Shaping a minibinder against ExbD2

Our target is ExbD2, a transport protein of the TonB system from Gammaproteobacteria. The site is a helix and a neighbouring beta strand, joined by a short loop.

The target sequence, which may be a single domain of the protein: MEQKDPLVVSIDGQGKLFINKDEIQPDLLETSLKAAKDKAPDVRVQLQADNGVNYGEVARAMASIERAGITKLSVITAK

The starting binder, 92 residues long: SSEAIEILRIMFRWILRQIKRFKKSGKNGDVYITFTLPGKTVTIDFEYDPRNPGAGAAAALAAFFRANGEEDREELEELVEEFEEEFEEILQ

Here is the predicted structure of the unmutated complex.
Amino acid sequence: MEQKDPLVVSIDGQGKLFINKDEIQPDLLETSLKAAKDKAPDVRVQLQADNGVNYGEVARAMASIERAGITKLSVITAK
Amino acid sequence: SSEAIEILRIMFRWILRQIKRFKKSGKNGDVYITFTLPGKTVTIDFEYDPRNPGAGAAAALAAFFRANGEEDREELEELVEEFEEEFEEILQ
Repeated sequence: MEQKDPLVVSIDGQGKLFINKDEIQPDLLETSLKAAKDKAPDVRVQLQADNGVNYGEVARAMASIERAGITKLSVITAK
Repeated sequence: SSEAIEILRIMFRWILRQIKRFKKSGKNGDVYITFTLPGKTVTIDFEYDPRNPGAGAAAALAAFFRANGEEDREELEELVEEFEEEFEEILQ
């Protein structure tokens, strides 16, 4: 079975959240990531924050990622 | 710099959340976090082992401090002390 690419979570300049290219409400992020982890227990998440990053928004997304059980995280900012 | 300290605080709080989860489950596990800024990457990587639960995280923090602690040494020392106290509370 081939190794999968990381799941990309994005925060745009207005604070909107995306999983890959699909916008998602912040309160659904943990649930969606839990579902991904259940299917692939070794899933990796890449969190991309757009220009003008608000670290509070990054920290909140990171908390949701932890609550989903994700232990492998790359945070990338454009600042 | 205050930006670097804020980033470290965010990363360390995320790590504390992971340790709390592993303690509750009693399982081994690897924890990996990279924070990439233009021109700089901070990486923390360790194994949680319930038979010696603090050792991996403590070693990773010590290595990080040695590599990055020349600036803001007093602030980093205070941050590390704060996290060690929180870590001890988790592991009681």

The binder lays its first helix along the target helix, from Tyr55 to Arg67, and pairs its first strand with the target backbone from Thr71 to Thr77. All the structures here are computer models, and the effects on binding are predicted from them, not measured. Each design is made from, and compared with, the best one so far, which we call the parent sequence.

We begin with Glu6Gln, in the binder's helix, and predicted affinity is essentially unchanged. Glutamate and glutamine both rest against target Tyr55, which suggests that this contact does not need the charge. The parent sequence keeps Glu6.

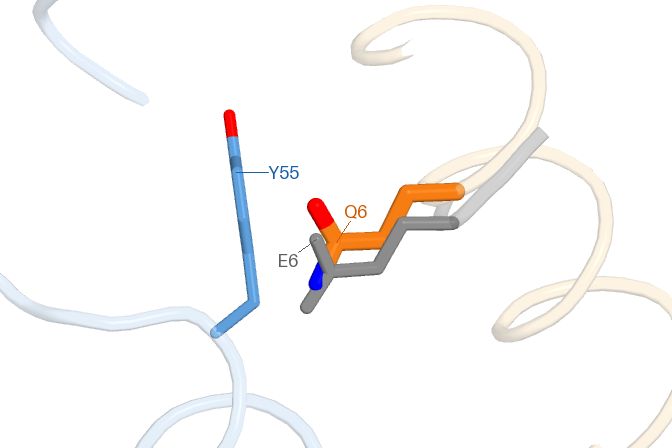
Glu6Gln beside target Tyr55, with the old side chain in gray, the new one in orange and the target in blue. Each close-up shows one of several predicted models, with close polar atoms joined by dashes; the text goes by what most predictions agree on, which may be fewer bonds.

Ile33Tyr, in the pairing strand, brings a large predicted loss. The isoleucine only grazes target Met62 and Leu73, and with tyrosine the binder cannot be placed reliably. Perhaps the ring is too bulky for the space between binder and target. Ile33 stays.

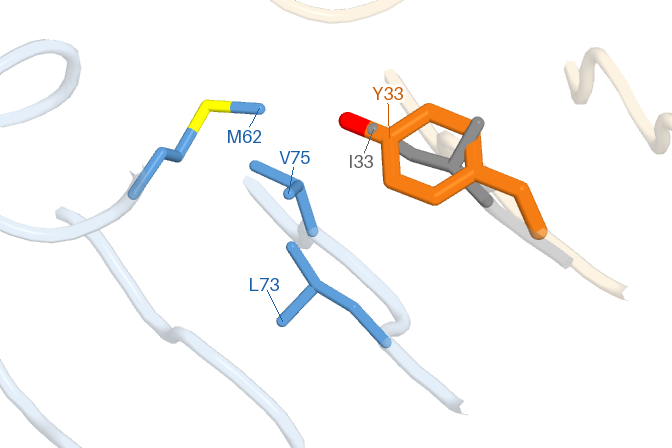
Ile33Tyr with target Met62, Leu73 and Val75.

Back on the helix, Phe22Ala is predicted to be harmful. Phenylalanine lies against Thr71 in the target's loop, whereas alanine makes no lasting contact with the target. The ring may cover that loop or support the binder's own fold, and it is retained.

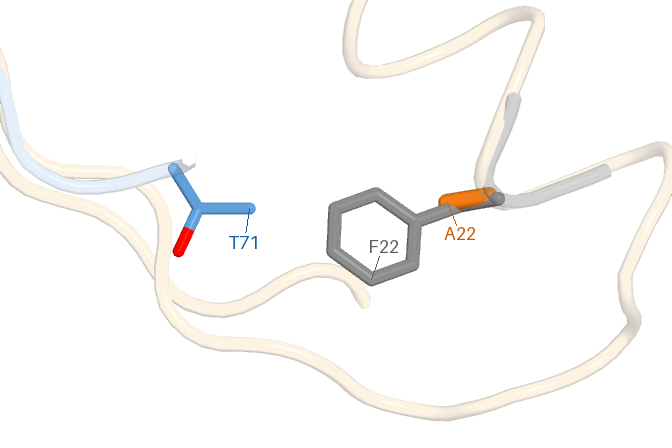
Phe22Ala near target Thr71.

With Thr34Glu, in the strand, predicted affinity increases. The backbone hydrogen bonds to target Leu73 and Val75 remain, and glutamate now leans on target Ser74 and hydrogen-bonds to it. Its longer reach across the paired strands probably explains the gain. Glu34 enters the parent sequence.

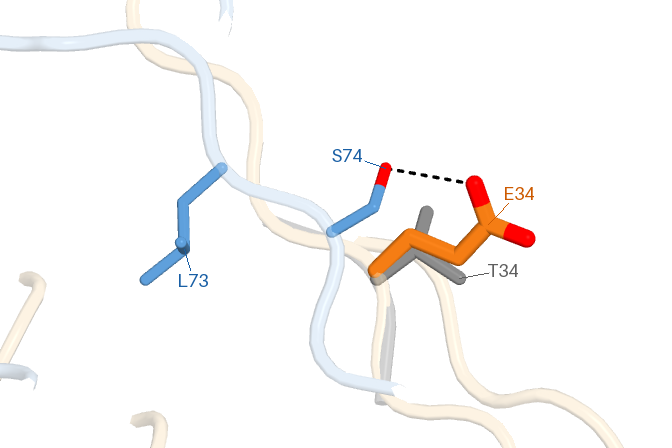
Thr34Glu with target Leu73 and Ser74.

Trp14Leu/Phe22Tyr/Tyr32Val changes helix and strand together, and predicted affinity decreases sharply. In the parent sequence, Trp14 nestles among target Met62, Glu66, Thr71 and Leu73, Phe22 meets target Thr71, and Tyr32 lies along target Lys72. The variant has no dependable modelled arrangement, so we cannot divide the blame. None of the three is kept.

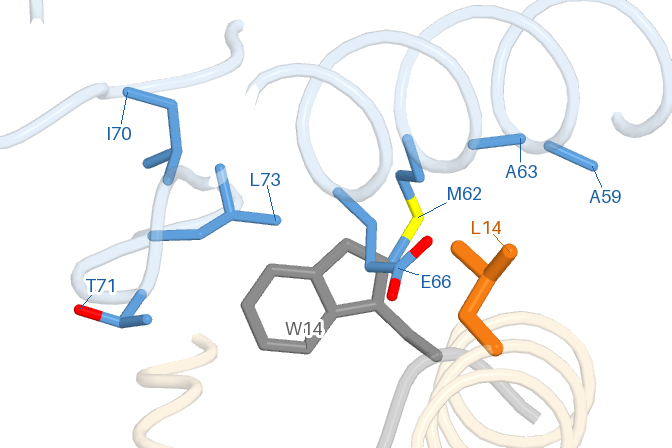
Trp14Leu amid target residues including Met62, Glu66, Thr71 and Leu73.

Trp14Met on its own is predicted to be very harmful, and again the binder's placement becomes uncertain. Tryptophan offers a broad, rigid ring and an NH group, and here it hydrogen-bonds to the backbone of target Met62. Neither methionine nor leucine can supply that combination, so Trp14 looks like an anchor. It remains in place.

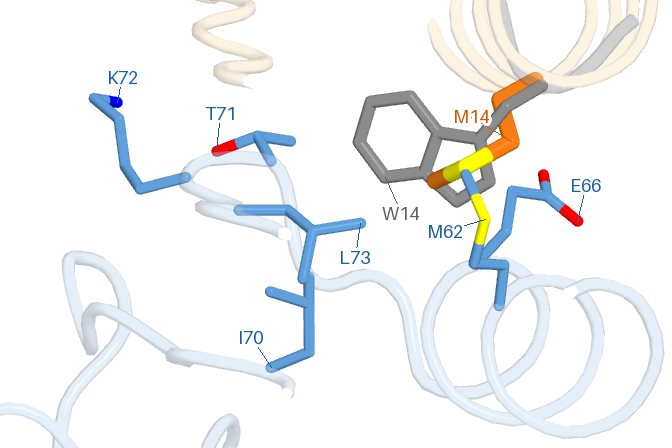
Trp14Met with target residues including Met62, Glu66, Thr71 and Leu73.

Further along the helix, Arg21Lys is predicted to be harmless. Lysine preserves the salt bridge to target Glu66 and the hydrogen bond to its backbone, but lets go of target Arg67. Around target Thr71, binder Val31 gains a contact while Phe22 and Asp30 lose theirs. A positive charge near Glu66 may be what counts. With no gain, the parent sequence keeps arginine.

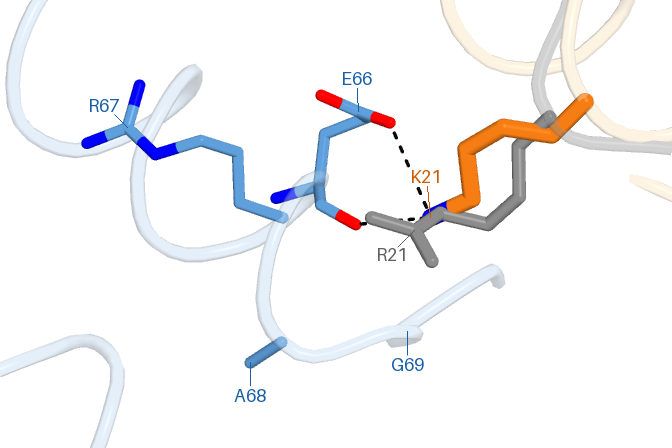
Arg21Lys beside target Glu66, Arg67, Ala68 and Gly69.

For Ile10Val/Gln18Leu/Phe35Met, the result is a predicted loss. In the helix, Val10 touches target Ala59 and Met62 but misses Tyr55, and Leu18 lacks glutamine's hydrogen bond to the backbone of target Ile70. In the strand, Met35 keeps target Val75 but exchanges Tyr55 and Thr77 for Met62. Thinner coverage of Tyr55 is one possible cause, though no substitution is isolated. The design is set aside.

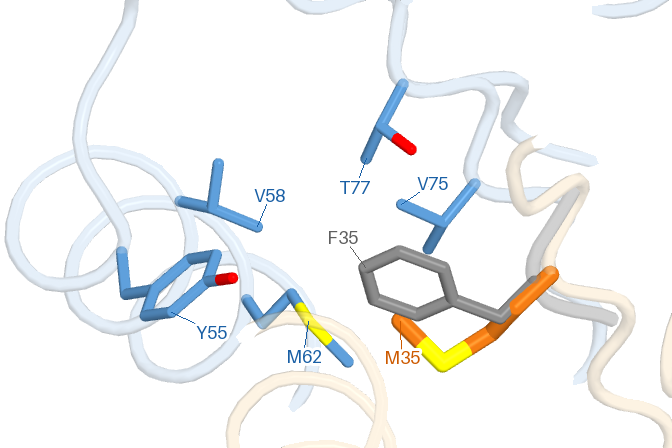
Phe35Met with target Tyr55, Val58, Met62, Val75 and Thr77.

Gln18Ser produces a large predicted loss. Glutamine rests on target Glu66 and Thr71 and bonds to the Ile70 backbone, while serine just brushes Glu66. Such a small side chain may leave this spot underfilled, at least with these neighbours. The parent sequence is unchanged.

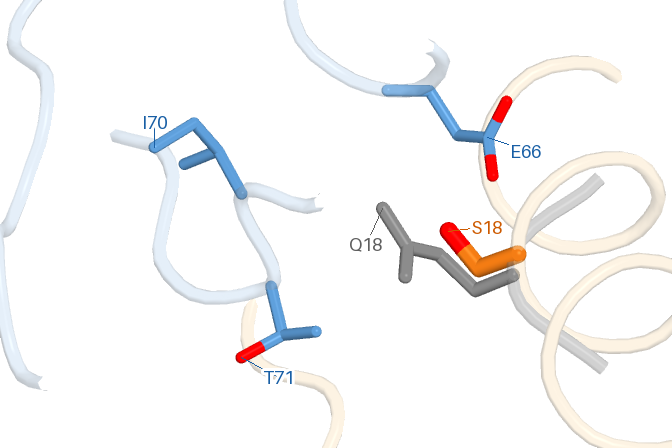
Gln18Ser with target Glu66, Ile70 and Thr71.

Ile10Leu/Gln18Thr/Leu37Ser gives a predicted gain. Leu10 holds target Tyr55 and Met62 and adds Ala59, plausibly a closer fit to this hydrophobic patch. Thr18 only skims target Glu66 and Thr71, so the hydrogen bond to Ile70 appears dispensable here. Binder position 37, at the strand's end, stays marginal, and binder Arg17 loses contact with target Ala63. We cannot credit any one substitution, and the contacts do not explain why threonine is tolerated where serine is not. All three join the parent sequence.

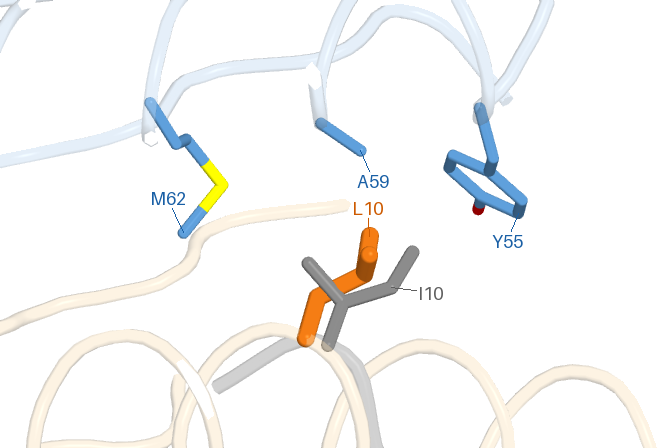
Ile10Leu with target Tyr55, Ala59 and Met62.

With Met11Arg/Arg17Met/Glu34Arg, predicted affinity decreases steeply, and no trustworthy model of the complex emerges. Beforehand, Met11 sits at the fringe of target Met62, Arg17 leans on target Glu66, and Glu34 bonds to target Ser74. A charge in hydrophobic surroundings, a charge removed beside Glu66 and a charge reversed on the strand could each contribute. Nothing carries forward.

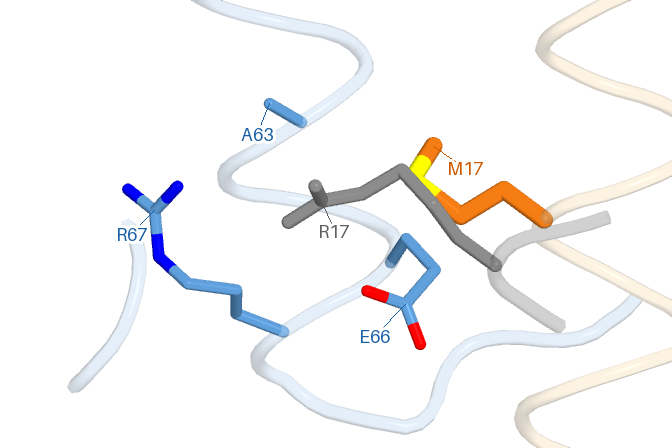
Arg17Met, with the variant laid onto the earlier design's pose, near target Ala63, Glu66 and Arg67.

The strand substitution Thr36Ile is predicted to be neutral. Both residues make backbone hydrogen bonds with target Val75 and Thr77 and sit against Ile76. Their shared beta-branched shape, which suits strands, may matter more than the hydroxyl. Thr36 stays.

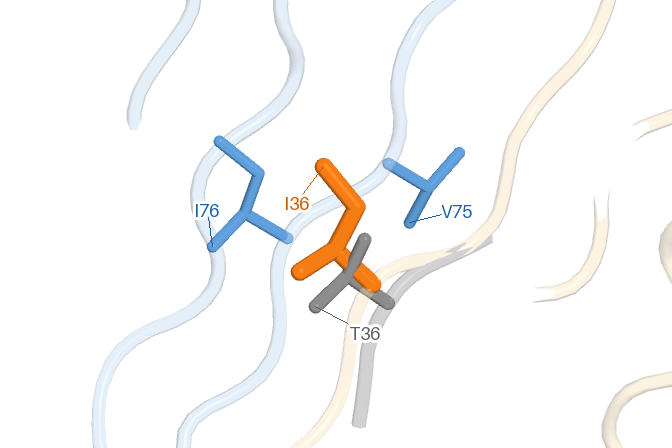
Thr36Ile beside target Val75 and Ile76.

Val31Ile/Tyr32Glu/Ile44Val leaves predicted affinity about where it is. Glu32 maintains the backbone pairing with target Thr71 and Leu73 and the contact with Lys72, and adds a salt bridge to the target's Arg44. Binder position 31 still hardly reaches target Thr71, and the binder's own position 44, in its second strand, has no consistent target contact. A new salt bridge need not pay off, possibly because both charges must give up some water. The parent sequence stands.

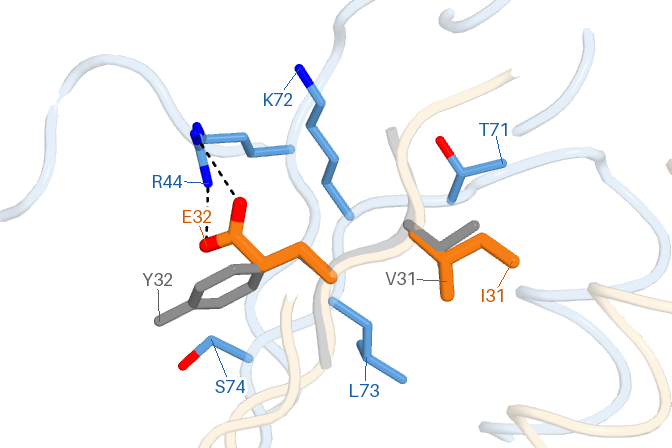
Tyr32Glu and Val31Ile with target Arg44, Thr71, Lys72, Leu73 and Ser74.

Met11Leu, in the helix, is predicted to be harmful. Methionine has only a glancing contact with target Met62, and leucine has none that persists. That small difference hardly explains the result, so packing within the binder may be involved. Met11 is retained.

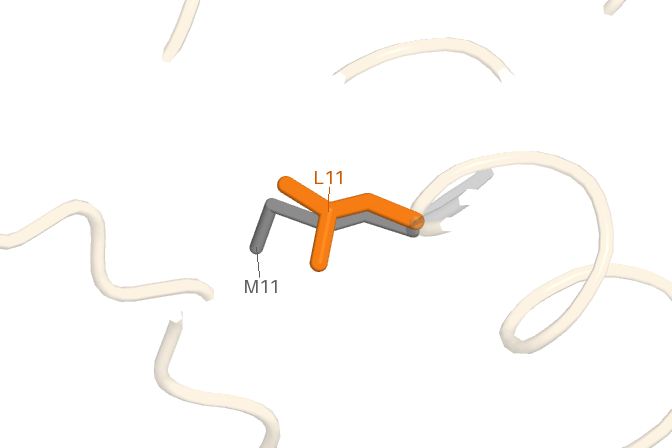
Met11Leu, with no target residue close enough to be drawn.

Arg21Tyr/Phe35Tyr/Thr36Asn leads to a large predicted loss. Tyr21 touches target Glu66 but forfeits the salt bridge and the hydrogen bonds to the Glu66 and Arg67 backbone. Tyr35 gains a hydrogen bond to target Thr77 but leaves Val75. Asn36 keeps the strand pairing without resting on target Ile76, and binder Pro38 slips off target Ala78. Lost charge pairing and lost hydrophobic contact may both contribute, and the design is dropped.

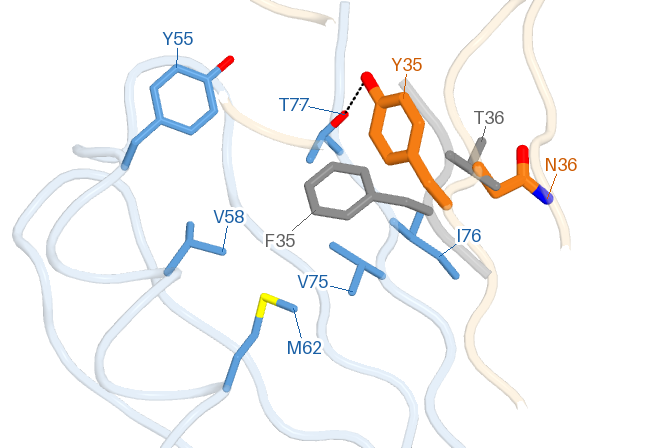
Thr36Asn and Phe35Tyr with target residues including Val75, Ile76 and Thr77.

With Met11Phe/Arg17Glu/Tyr32Phe, predicted affinity decreases. Phe11 reaches target Val75, Phe32 reproduces tyrosine's contacts, and binder Arg21 picks up target Gly69. Glu17, however, puts a negative charge next to target Glu66. Repulsion is a reasonable suspect, but so is the replacement of Met11. These substitutions are not kept.

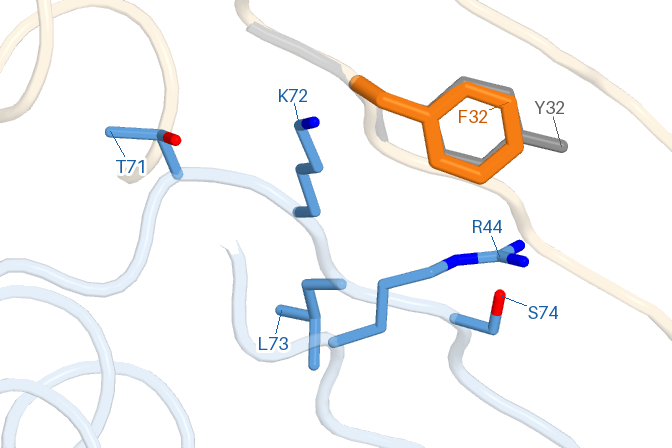
Tyr32Phe with target Arg44, Thr71, Lys72, Leu73 and Ser74.

The best design overall therefore carries Ile10Leu/Gln18Thr/Thr34Glu/Leu37Ser. It shows a predicted gain over the start, and its interface is modelled with confidence.

Its sequence: SSEAIEILRLMFRWILRTIKRFKKSGKNGDVYIEFTSPGKTVTIDFEYDPRNPGAGAAAALAAFFRANGEEDREELEELVEEFEEEFEEILQ

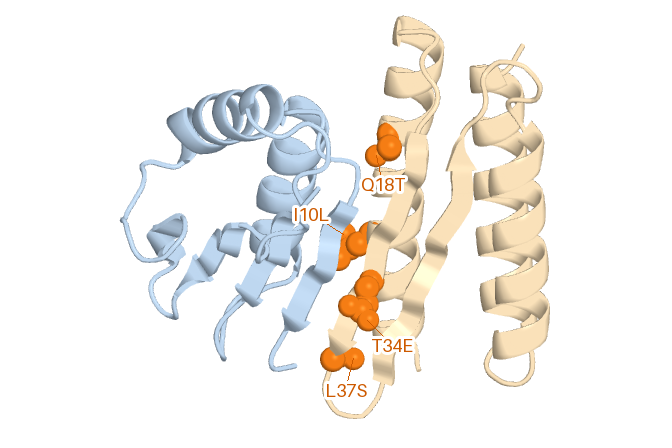
The whole final complex, with the target in pale blue, the binder in pale orange and the side chains that differ from the start as orange spheres.

So what does this target want? On the binder's helix, the predictions favor tryptophan at 14, set between the target's helix and strand, and a hydrophobic residue such as leucine at 10, against target Tyr55, Ala59 and Met62. They favor arginine or lysine at 21, facing target Glu66, with methionine at 11 and phenylalanine at 22 in support.

On the binder's strand, they favor backbone pairing through positions 32, 34 and 36, with glutamate at 34 reaching target Ser74. The best models keep phenylalanine at 35 and a beta-branched residue at 36 against target Ile76, while the side chain at 32 appears more flexible.

The predictions argue against tyrosine at binder position 33, serine at 18, alanine at 22, leucine at 11 and a smaller aliphatic side chain at 14. More tentatively, since the evidence comes from combined substitutions, they also discourage removing or reversing the positive charges that face target Glu66.